# Mutating a nanobody against a CsbD-like protein

The target is a CsbD-like domain-containing protein from Actinomycetes: MSTGDKIEHKAEEAEGRIKKNLGDAGDDPEMEAEGRREILAAEAKQAGDKVKDVAEDVKDKGEDMVDKMRDRNR

The starting binder is a 125-residue nanobody: EVQLVESGGGLVQPGGSLRLSCAASGFTSDDYINAWFRQAPGKEREGVSGIYSSIDVTYYADSVKGRFTISSDNAKNTVYLQMNSLRPEDTAVYYCARTEYDDDGYSWLEEFKYWGKGTLVTVSS

Here is the predicted structure of the unmutated complex.
């Protein structure tokens, strides 16, 4: 994937991240949900280019997140 | 060691303008969201505007769109909020906040981790 493609995908994801985080910290669950949907849509576009690699990355990140949550909850 | 310091608040008449600054220190990442929140007495904190500093993407709450402008000066490690056409309902303590995000990390774990002490803006005739 070219550098230009990575920048474009990151830009498409950025608005979603801002919305999600503003909604979360600003007690606006609808804005947070919209932001999360935009993030997933942007990641899906990246997955369309590298389905195999993205699926493995999501799986690995999910497992790491669960491990981190277990450590914090103990 | 990690600090966000807001400045520029004060008393202004309706229709006036103020420029808030948020100076950051102690940060090593350049892939983050900076944002402004505000909280009026007796109300919940609400998001005002945010900027994704590495690619200069911005977002504004509907209540301030067209009146407020967020910007950043990465060389000075400072984020600004230009507030124009101020109204009495804009009266609040304004907080600067910043996330952390690692490109190889977990985007769903991103959160506003760092907060300033706030700067008071009063819009009154």
């Amino acid at each position: 994937m070219s550098t230009g493609d990575k920048i474009e995908h990151k830009a498409e994801e950025a608005e979603g991240r801002i919305k999600k985080n503003l909604g979360d910290a600003g007690d606006d669950p609808e804005m947070e949900a919209e932001g999360r949907r935009e993030i997933l849509a942007a990641e899906a576009k990246q997955a369309g280019d590298k389905v195999k690699d993205v699926a493995e990355d999501v799986k690995d990140k999910g497992e790491d997140m669960v491990d981190k949550m277990r450590d914090r909850n103990r | 060691e990690v600090q966000l310091v807001e400045s520029g608040g004060g008393l202004v008449q309706p229709g006036g303008s103020l420029r808030l600054s948020c100076a950051a220190s102690g940060f090593t990442s350049d892939d983050y969201i900076n944002a402004w929140f505000r909280q009026a007495p007796g109300k919940e904190r609400e998001g005002v505007s945010g900027i994704y500093s590495s690619i200069d993407v911005t977002y504004y709450a509907d209540s301030v769109k067209g009146r407020f402008t967020i910007s950043s000066d990465n060389a000075k490690n400072t984020v600004y909020l230009q507030m124009n056409s101020l109204r009495p309902e804009d009266t609040a303590v304004y907080y600067c906040a910043r996330t952390e995000y690692d490109d190889d990390g977990y985007s769903w774990l991103e959160e506003f981790k760092y907060w300033g002490k706030g700067t008071l803006v009063t819009v009154s005739s």

The site is largely helical. Target Ala14, Ile18, Leu22 and Ala25 form a nonpolar strip, bordered by Lys10, Arg17, Lys20 and Asn21. The nanobody covers it with framework residues and its three variable loops, CDR1, CDR2 and CDR3. Numbering runs sequentially along each chain and follows no antibody scheme.

All structures and binding changes here are computed predictions, not laboratory observations. Each mutant is built from and compared with the working design, the best so far.

## 1. G105V and E111W

In CDR3, Gly105 has no lasting target contact, and Glu111 only grazes target Asn21. Taken as a pair, these mutations may well make the nanobody bind less tightly, by prediction.

The mutant has no reliable modelled pose, so its contacts cannot explain the loss. Valine may restrict the loop, or tryptophan may crowd it. Neither is kept.

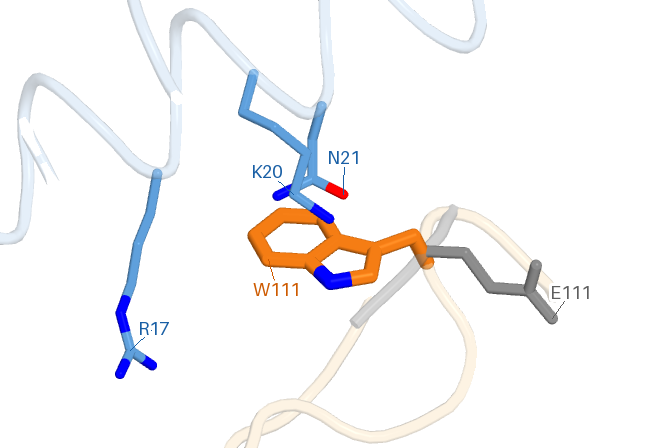
E111W is overlaid on the earlier pose near target Arg17, Lys20 and Asn21, with the old side chain gray, the new one orange and target residues blue. Each close-up shows one of several predicted models, with close polar atoms joined by dashes; a bond that most other predictions lack is treated as absent in the text.

## 2. Y52I

Tyr52 in CDR2 rests against target Ala14. On this prediction, Y52I would leave binding about the same.

Ile52 touches target Ala14 and Ile18, and binder Leu109 now meets target Arg17. The aromatic ring seems dispensable, but the added packing brings no clear benefit. The working design keeps tyrosine.

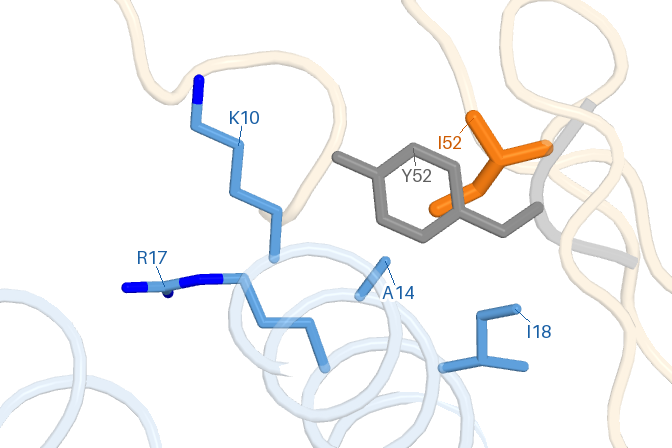
Y52I is shown with target Lys10, Ala14, Arg17 and Ile18.

## 3. Y52E

The same tyrosine, lying on target Ala14, now becomes glutamate. Should Y52E be made, recognition of the target is expected to improve.

Glu52 retains the Ala14 contact and forms a salt bridge with target Arg17, as does binder Asp31. Glutamate probably suits this border because its carbon stem can pack while its acidic tip pairs with arginine. Y52E is carried forward.

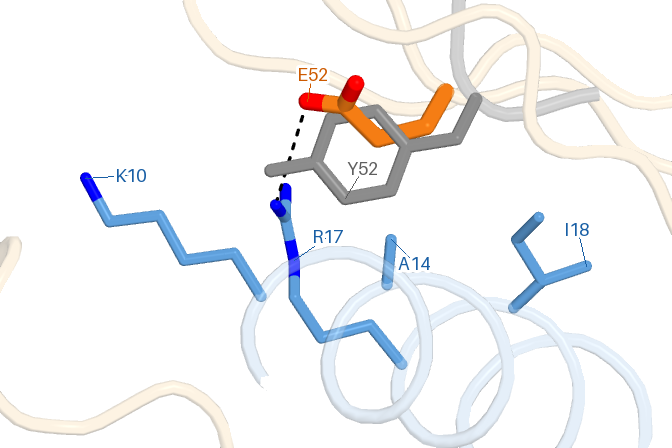
Y52E is shown with target Lys10, Ala14, Arg17 and Ile18.

## 4. A35F and G50W

Ala35 in CDR1 brushes target Leu22, and Gly50 in CDR2 brushes target Ile18 and Leu22. After both mutations, the binder is predicted to show a large loss in affinity.

No dependable pose emerges. Two large rings may not fit beneath the target helix, though either could be responsible: light contact need not mean spare room. Both are dropped.

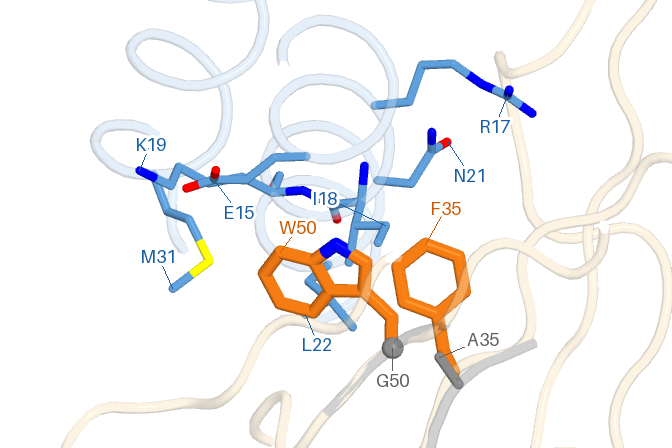
G50W and A35F are overlaid on the earlier pose near target Ile18, Asn21 and Leu22.

## 5. I51L and E110D

Ile51 in CDR2 scarcely reaches target Ile18. Glu110 in CDR3 makes a salt bridge with target Arg17, a backbone hydrogen bond to Lys20 and a hydrogen bond to Asn21. As modelled, the double mutant may well bind far less tightly than the working design.

Its placement is uncertain. Aspartate keeps the charge but is one carbon shorter and may not reach the same partners, although I51L could also contribute. Neither is retained.

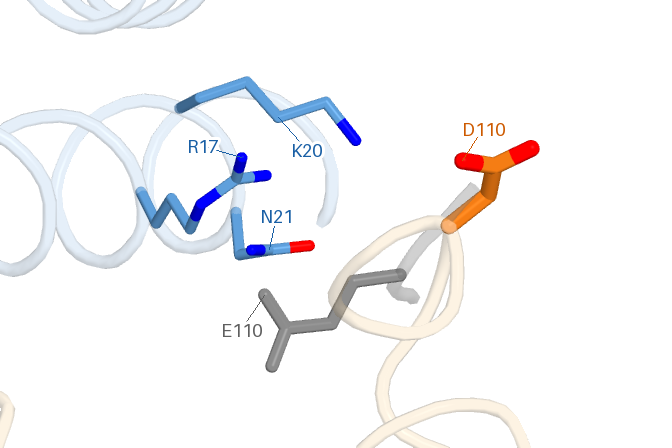
E110D is shown with target Arg17, Lys20 and Asn21.

## 6. S107Y

Ser107 in CDR3 lightly touches target Lys20, Ile39 and Glu43. On this prediction, S107Y would make binding much weaker.

There is no trustworthy pose to inspect. The loop, in its present sequence, may struggle to accommodate the ring. The working design is unchanged.

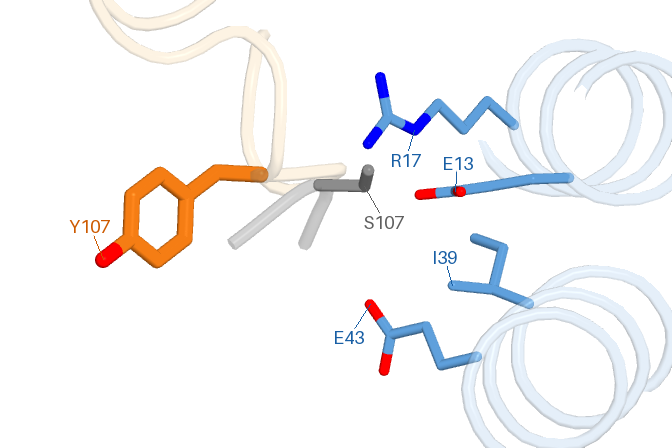
S107Y is shown with target Glu13, Arg17, Ile39 and Glu43.

## 7. T99V

Thr99 in CDR3 just reaches target Asn21. Should T99V be made, recognition is predicted to deteriorate.

The mutant lacks a well-defined pose. Valine resembles threonine in shape but has a methyl in place of the hydroxyl, so that polar group may matter near Asn21 or within the loop. Threonine stays.

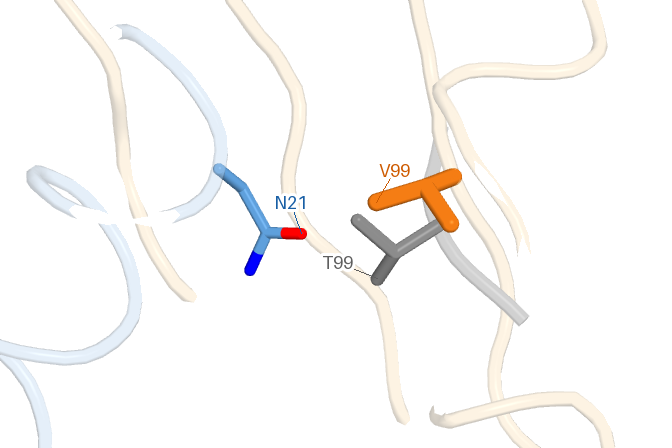
T99V is shown beside target Asn21.

## 8. D31I and Y59N

Asp31 in CDR1 pairs with target Arg17, while Tyr59 in CDR2 lies across target Ile18, Lys19, Leu22 and Met31. After D31I and Y59N, the binder is expected to lose much of its affinity.

The complex cannot be modelled reliably. Removing either a salt bridge or a broad aromatic contact could be costly, and this pair cannot separate the two. Both mutations are discarded.

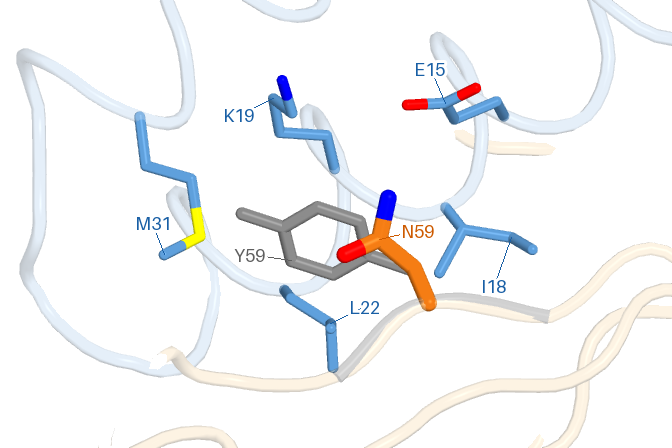
Y59N is overlaid on the earlier pose among target Glu15, Ile18, Lys19, Leu22 and Met31.

## 9. S107Y and E111R

In CDR3, Ser107 skims target Lys20, Ile39 and Glu43, and Glu111 skims target Asn21. Taken together, S107Y and E111R may well give tighter binding than the working design, according to the model.

Tyr107 lies against target Glu13 and Arg17 and makes a backbone hydrogen bond to Lys20. Arg111 only grazes target Asn21 and Asp24. Since S107Y alone does badly in the same background, E111R evidently changes how tyrosine is tolerated, perhaps through loop shape or a better charge match near Asp24. E111R is untested alone, and both are carried forward.

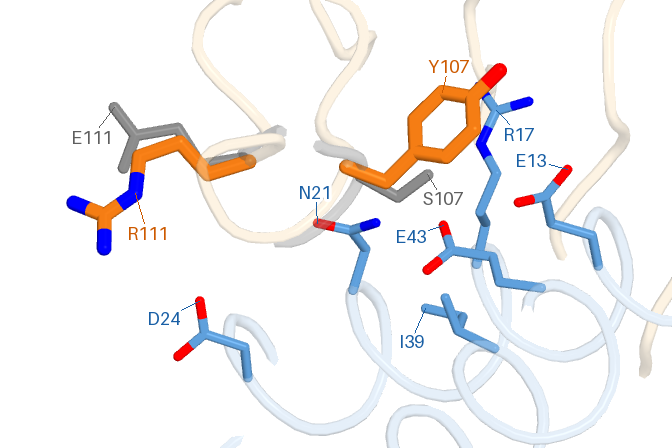
S107Y and E111R are shown with target Glu13, Arg17, Asn21 and Asp24.

## 10. E110Q

Glu110 in CDR3 holds a salt bridge with target Arg17 and a backbone hydrogen bond to target Lys20. On this prediction, E110Q would weaken binding.

Gln110 makes only faint contact with target Arg17, Lys20 and Asn21, and binder Asp31 also loses its salt bridge. Glutamine preserves length but removes charge, suggesting that the charge helps organize this cluster. Glutamate stays.

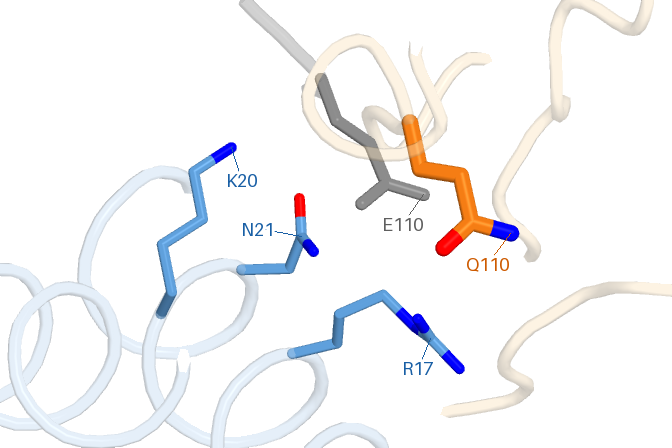
E110Q is shown with target Arg17, Lys20 and Asn21.

## 11. Y32W

Tyr32 in CDR1 makes marginal contact with target Arg17. Should Y32W be made, recognition is expected to deteriorate sharply.

No convincing pose is found. The larger ring might disturb its binder neighbors Asp31 and Ile33, which face Arg17. The mutation is set aside.

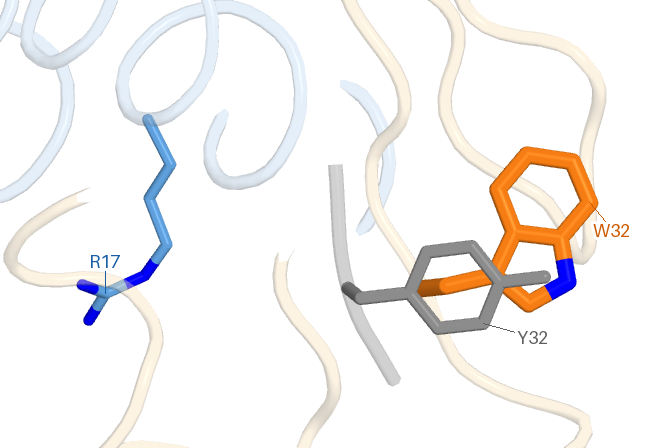
Y32W is shown beside target Arg17.

## 12. I55L

Ile55 in CDR2 sits against target Lys10 and Ala11. After I55L, the binder shows a computed gain in affinity over the working design.

Leu55 keeps the same partners, while binder Tyr59 adds contact with target Glu15. Moving the side chain's branch away from the backbone may let CDR2 settle more snugly. I55L is carried forward.

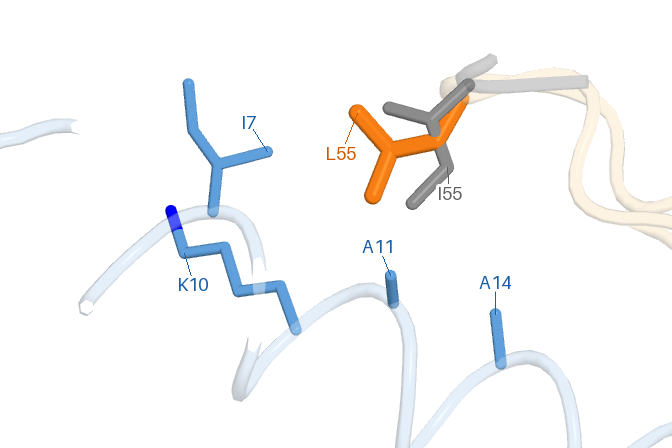
I55L is shown with target Ile7, Lys10, Ala11 and Ala14.

## 13. L55D

Leu55, resting on target Lys10 and Ala11, becomes aspartate. Taken alone, the L55D mutant may well bind far less tightly, the model suggests.

Its pose is unresolved. Despite the nearby lysine, this spot probably rewards nonpolar packing, which lysine's carbon stem can offer but a short, charged aspartate uses poorly. Leucine stays.

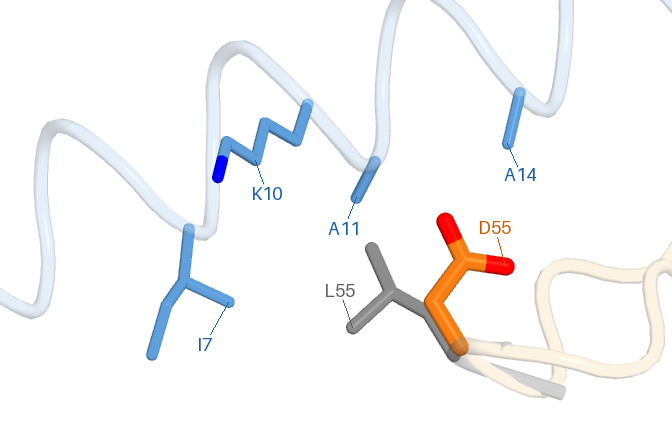
L55D is overlaid on the earlier pose near target Ile7, Lys10, Ala11 and Ala14.

## 14. G50I and Y101L

Gly50 in CDR2 lightly meets target Ile18 and Leu22, and Tyr101 in CDR3 now only brushes target Arg17. On this prediction, the pair would make binding much weaker.

No reliable arrangement results, and neither mutation is kept. Both mutants that enlarge Gly50 fare badly, suggesting tight space, but each carries a second mutation that could be responsible.

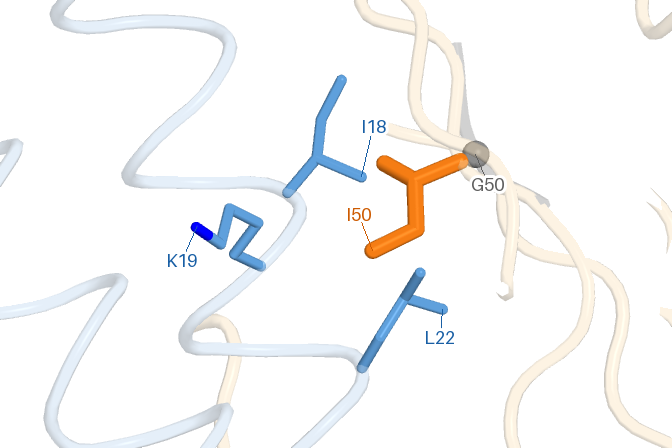
G50I is overlaid on the earlier pose near target Ile18, Lys19 and Leu22.

## 15. S54T

Ser54 in CDR2 has no persistent contact with the target. Should S54T be made, recognition is predicted to improve.

Thr54 has none either, so contacts do not explain the gain. Its extra methyl might steady the loop. S54T is carried forward.

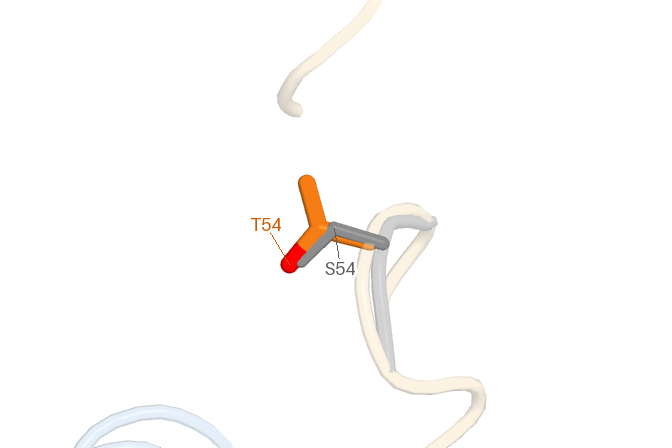
S54T is shown with no target residue close enough to draw.

## 16. E52W

Glu52 in CDR2 touches target Ala14 and forms a salt bridge with target Arg17. After E52W, the binder is predicted to suffer a large loss in affinity.

Trp52 contacts target Ala14, Arg17 and Ile18 but cannot form the salt bridge. Binder Asp31 loses its bridge too, while binder Thr99 and Tyr107 lose their packing against target Asn21 and Glu13, respectively. Lost charge and added bulk probably unsettle the surrounding interface. Glutamate stays.

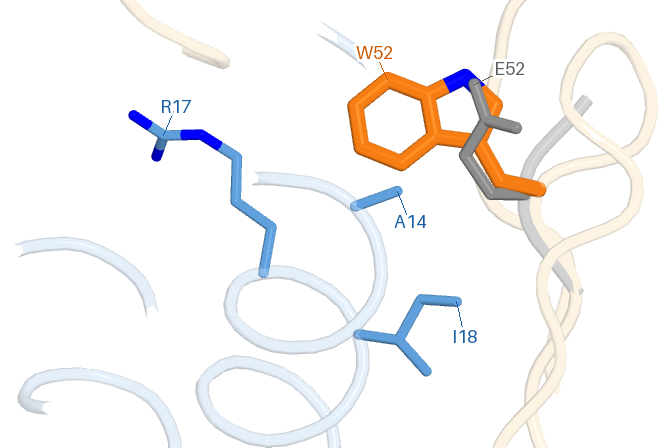
E52W is shown with target Ala14, Arg17 and Ile18, with the old binder overlaid on the new pose.

## What this target wants from a binder

The best design carries Y52E, S54T, I55L, S107Y and E111R: EVQLVESGGGLVQPGGSLRLSCAASGFTSDDYINAWFRQAPGKEREGVSGIESTLDVTYYADSVKGRFTISSDNAKNTVYLQMNSLRPEDTAVYYCARTEYDDDGYYWLERFKYWGKGTLVTVSS

It is predicted to bind far better than the starting nanobody, and its interface is modelled with confidence.

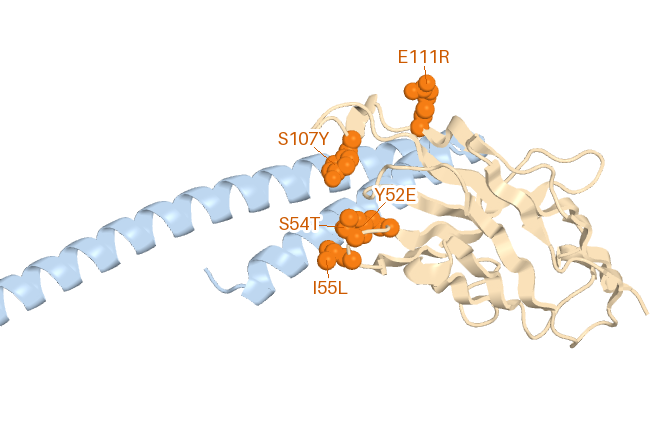
The final complex shows the target in pale blue, the binder in pale orange and the mutated side chains as orange spheres.

The predictions favor acidic side chains around target Arg17, supplied by binder Asp31, Glu52 and Glu110. Glutamate outperforms tyrosine, isoleucine and tryptophan at position 52, and glutamine at 110.

Along the target's nonpolar strip and its edges, they favor close hydrophobic packing. Binder Leu55 covers target Lys10 and Ala11, doing better than isoleucine and much better than aspartate. Binder Ile33, Phe37, Val57, Tyr59, Phe112 and Trp115 continue that surface to target Gly26, though none is tested individually.

In CDR3, Tyr107 is favored when accompanied by Arg111. Binder Tyr107, Trp108 and Glu110 make backbone hydrogen bonds to target Lys20, and Trp108 also rests on target Arg36 and Leu40. The predictions prefer threonine at binder position 99, beside target Asn21, and at 54, away from direct contact.

They argue against removing negative charge near target Arg17, placing an acid at binder position 55 or putting tryptophan at 32 or 52. With less certainty, because the evidence comes from paired mutations, they also discourage enlarging binder Ala35 or Gly50, shortening Glu110 and giving up the ring of Tyr59.